Interviewer: A phenylalanine on one of the target's helices lies against both an isoleucine and a leucine of the binder. It belongs to a DUF4878 domain-containing protein from Halonotius, and this sequence may be just one domain: MRRRQILTASAMAMAGLAGCTGGDSTNEADTEGSPVVTTVEEFYTTLYENNDIEGANAMYHPDTESREMRPSDFEPFGGIESIKATIVSTEVVSQTDSTAEVHVEVTYNTPLGSATNEDWLTMRTNDGEWFVDYYLSDEARSDMSQAEIEEVMNQS

The starting design is an 88-residue minibinder: SRRRRILRLARKLVAPPGMSDLQVAFQPPYVILAEYVAQALEPYLQGDESALREMFLGLNGGNEAAGREALEAFLERYRDEIEEIRAA

What kind of evidence do we have?

Designer: Every structure and binding effect here is computed rather than measured. Each step is compared with the baseline, the best design up to that point.

Interviewer: Begin with R11K. The binder's Arg11, in helix 1, forms a salt bridge with the target's Glu139.

Designer: Predicted binding is about the same, so the baseline stays. Lysine keeps the bridge, and either positive side chain seems to serve.

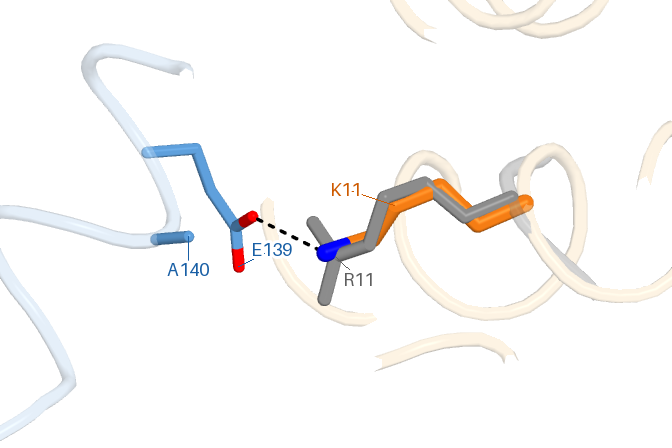
R11K beside target Glu139 and Ala140, with the old side chain gray, the new one orange and target residues blue. The close-ups each come from a single predicted structure, whose polar contacts are dashed; the discussion ignores those that don't recur across predictions.

Interviewer: What about L22I? Leu22, in helix 2, rests on the target's Val152.

Designer: The calculation has no real preference, and leucine remains. Isoleucine touches Val152 and also target Met144, so an added contact need not bring a gain.

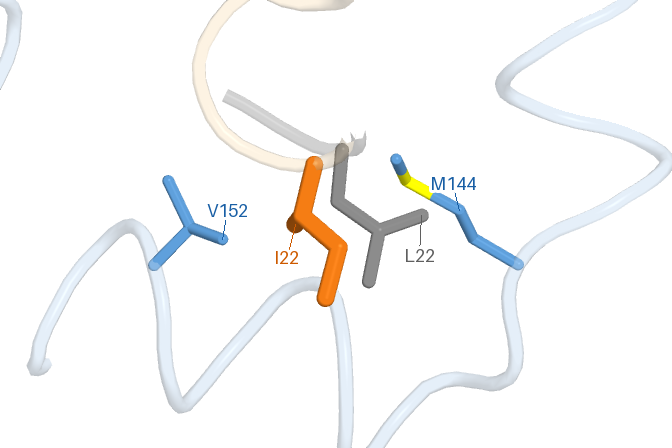
L22I with target Met144 and Val152.

Interviewer: L33I makes the same swap in helix 3, where Leu33 lies against the target's Pro76 and Phe77.

Designer: Here the predicted effect is negative, and the change is dropped. Isoleucine touches the same pair, so the contacts don't explain it. Branching next to the backbone may suit this helix less well.

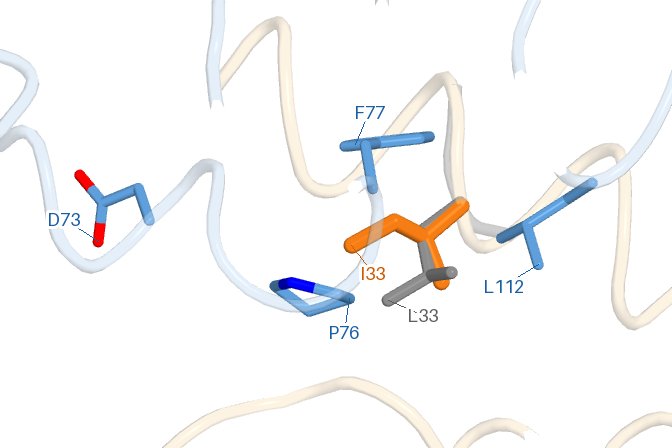
L33I with target Asp73, Pro76, Phe77 and Leu112.

Interviewer: And V31W? Val31, also in helix 3, sits on the target's strand residues Tyr135 and Ser137.

Designer: It is predicted to diminish binding, so valine stays. Tryptophan adds target Asp119 and Leu136, plus a hydrogen bond to Tyr135's backbone. But the binder's Arg4 and Arg11 lose contacts with target Glu139, which binder Glu35, a like charge, now approaches. The bulky ring probably shifts the binder.

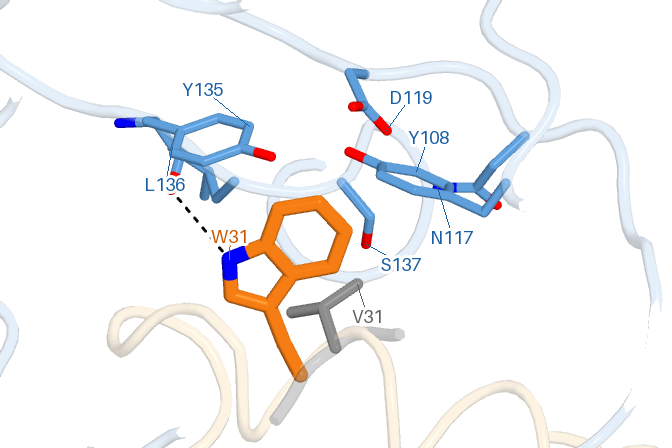
V31W with target Tyr108, Asn117, Asp119, Tyr135, Leu136 and Ser137.

Interviewer: Next is M55L. Met55, in helix 4, has no consistent contact with the target.

Designer: The calculation favors it, and it becomes the baseline. Leucine only grazes the target's Leu112, which hardly explains the gain. It might steady the binder's own fold.

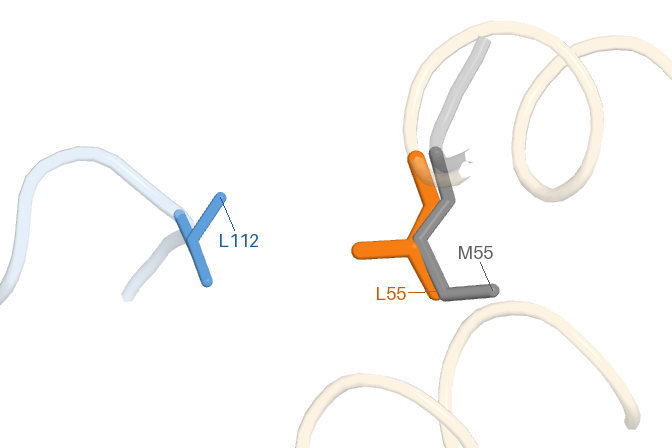
M55L near target Leu112.

Interviewer: What does F26W do? Phe26, in helix 2, nestles among the target's Tyr134, Leu136, Met144, Ile149, Val152 and Met153.

Designer: Predicted binding is much weaker, and phenylalanine is kept. Tryptophan loses Met144 and Ile149, and the binder's Gln27 loses its hydrogen bond to target Arg67. New polar contacts elsewhere don't compensate. This hydrophobic pocket probably cannot seat the larger ring as well.

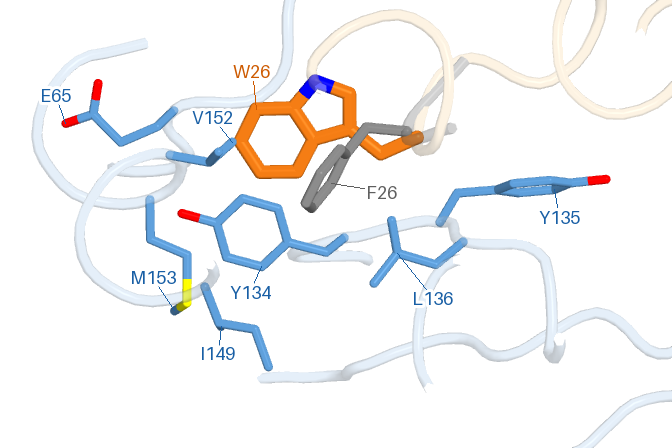
F26W with target Glu65, Tyr134, Tyr135, Leu136, Ile149, Val152 and Met153.

Interviewer: Take E35P. Glu35, in helix 3, leans on the target's Asn117.

Designer: That is strongly disfavored by the calculation and goes no further. Proline touches Asn117 and target Ala115, but the backbone hydrogen bond between binder Ala25 and target Ser137 disappears. Proline lacks the amide hydrogen a helix needs, so it likely distorts this one and disturbs contacts farther away.

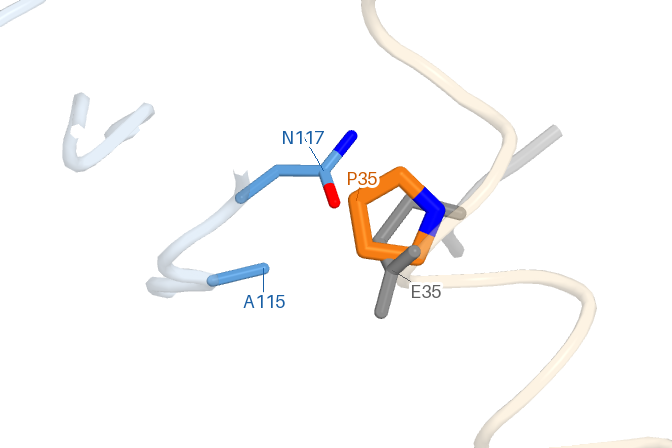
E35P with target Ala115 and Asn117.

Interviewer: Then I32T. Ile32, in the same helix, meets the target's Tyr48, Phe77 and Tyr108.

Designer: The predicted effect is strongly negative, so isoleucine stays. The variant has no reliable bound position from which to read contacts. Presumably a smaller, polar side chain is a poor partner for three aromatic rings.

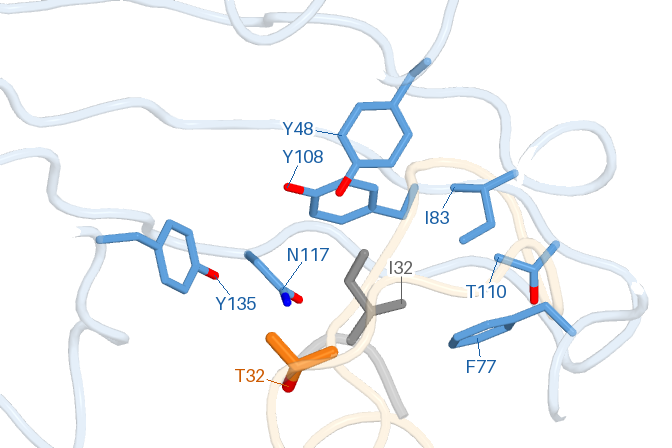
I32T, laid onto the earlier design's pose, with target Tyr48, Phe77, Ile83, Tyr108, Thr110, Asn117 and Tyr135.

Interviewer: How about A25F? Ala25, in helix 2, makes that backbone hydrogen bond with the target's Ser137.

Designer: Predicted binding hardly moves, and the baseline stands. The bond survives and the ring reaches target Glu139, Ala140 and Met144, while binder Arg8 loses its salt bridge to target Asp143. The gains and the loss may cancel.

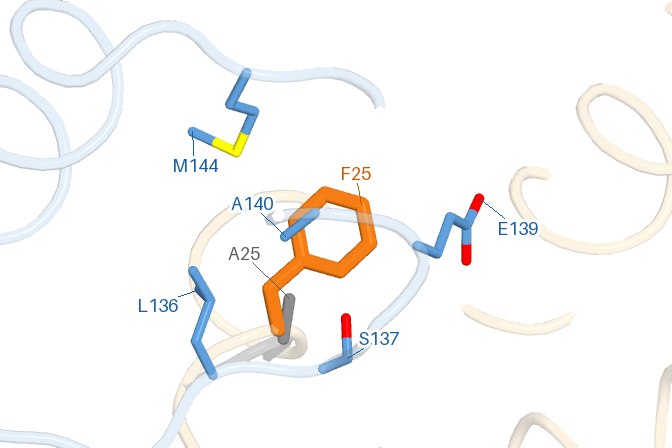
A25F with target Leu136, Ser137, Glu139, Ala140 and Met144.

Interviewer: Now R11M. In the current baseline's model, Arg11 just brushes the target's Ala140.

Designer: It is predicted to diminish binding sharply, so arginine stays. Methionine makes no lasting contact, and losing so light a touch cannot explain the drop. Since lysine was tolerated earlier, positive charge near the target's acidic Glu139 and Asp143 may be what matters.

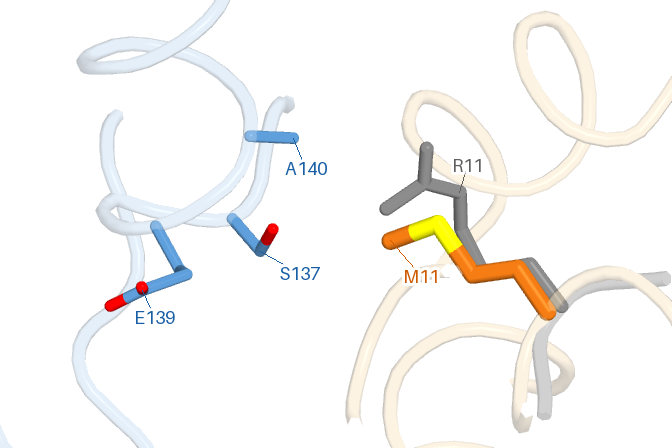
R11M with target Ser137, Glu139 and Ala140.

Interviewer: What of Y36L? Tyr36, in helix 3, now touches the target's Phe77, Thr110, Leu112, Gly113, Ser114 and Ala115, and hydrogen-bonds to the backbone of Tyr108 and Gly113.

Designer: This change is predicted to boost binding, and it joins M55L in the baseline. Leucine keeps only Leu112, Gly113 and Ser114. However, binder Ile32 now reaches target Ile83, and binder Gln39 hydrogen-bonds to Ser114's backbone. The smaller side chain may let the helix settle better.

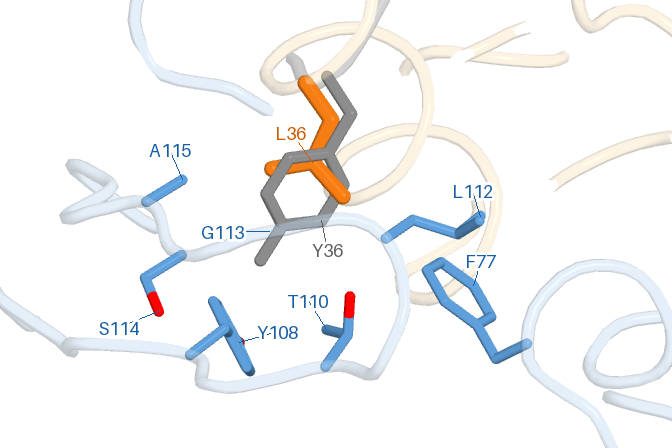
Y36L with target Phe77, Tyr108, Thr110, Leu112, Gly113, Ser114 and Ala115.

Interviewer: And A25K? Ala25 still has its backbone bond to the target's Ser137.

Designer: The predicted effect is neutral, so alanine remains. Lysine keeps the bond, touches target Ala140 and forms a salt bridge with Glu139, though binder Arg4 loses Glu139 and Ile32 loses target Ile83. With phenylalanine also tolerated, this position seems to work mainly through its backbone.

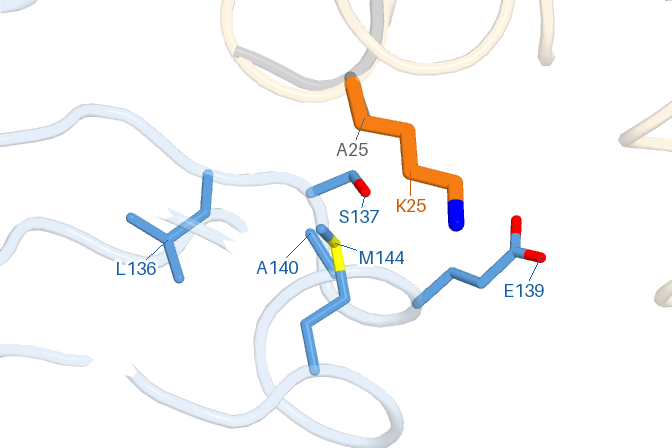
A25K with target Leu136, Ser137, Glu139, Ala140 and Met144.

Interviewer: Consider L33K, replacing the leucine that lies on the target's Pro76 and Phe77.

Designer: Predicted binding is weaker, and leucine is retained. Lysine holds Pro76 but loses Phe77, and the binder's Arg4 and Ile32 each lose a contact. Together with the isoleucine result, this suggests the patch prefers leucine's shape as well as its nonpolar character.

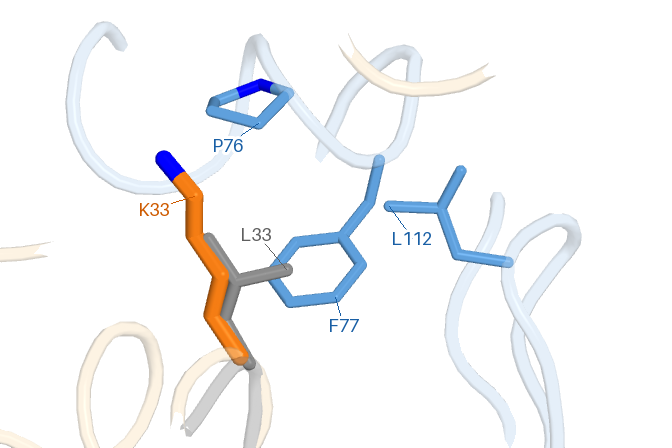
L33K with target Pro76, Phe77 and Leu112.

Interviewer: What happens with R4T? Arg4, in helix 1, touches the target's Glu139 and Asp143, forming a salt bridge with the latter.

Designer: The calculation rates the two about equally, leaving the baseline as it is. Threonine touches both residues without the bridge, and binder Leu22 picks up target Met144. That bridge appears dispensable, perhaps because other arginines lie nearby.

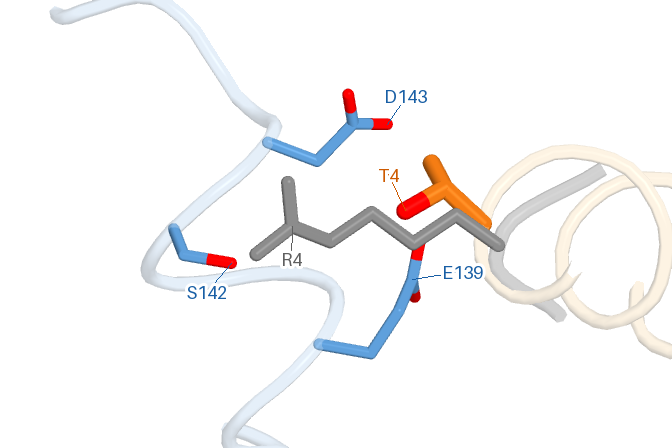
R4T with target Glu139, Ser142 and Asp143.

Interviewer: And L59S? Leu59, in helix 4, rests against the target's Leu112.

Designer: It is disfavored by the calculation and set aside. Serine merely skims Leu112 and target Pro76. Binder Arg3 gains a salt bridge to target Glu139, but Arg4 and Arg11 lose their contacts there. A small polar side chain probably leaves Leu112 poorly covered.

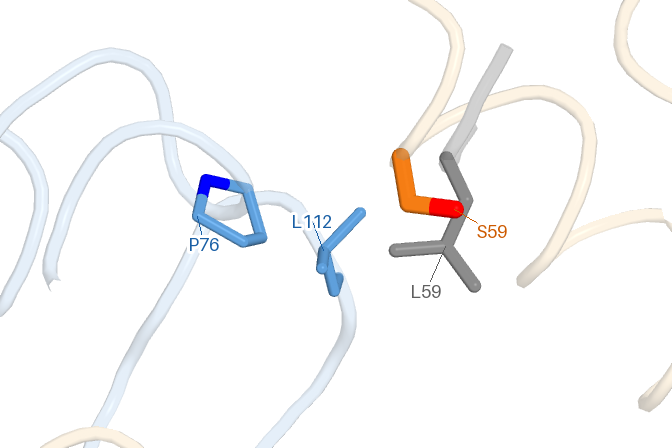
L59S with target Pro76 and Leu112.

Interviewer: Which design comes out best overall?

Designer: The one carrying Y36L/M55L. Its predicted binding is much stronger than the starting design's, and its interface is modelled with confidence. Its sequence is: SRRRRILRLARKLVAPPGMSDLQVAFQPPYVILAELVAQALEPYLQGDESALRELFLGLNGGNEAAGREALEAFLERYRDEIEEIRAA

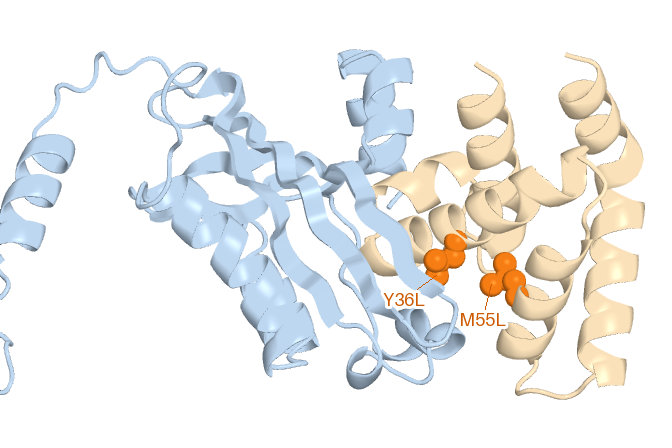
The final complex, target pale blue and binder pale orange, with side chains that differ from the start as orange spheres.

Interviewer: So what does this target want from a binder?

Designer: The predictions favor well-fitted hydrophobic side chains: Phe26 in the pocket around the target's Leu136 and Ile149, Ile32 against its Tyr48, Phe77 and Tyr108, Leu33 on its Pro76 and Phe77, and a compact Val31 on its Tyr135. Near the target's Leu112, they favor leucine at binder positions 36, 55 and 59, although 55 may act indirectly.

They also favor a positive charge at binder position 11, near target Glu139. Positions 4, 22 and 25 tolerate the replacements tried, with 25 keeping its backbone bond to target Ser137 each time.

They disfavor tryptophan at 26 or 31, proline at 35, isoleucine at 33, and polar or charged replacements at 32, 33 and 59. In these models, fit seems to matter more than the number of contacts.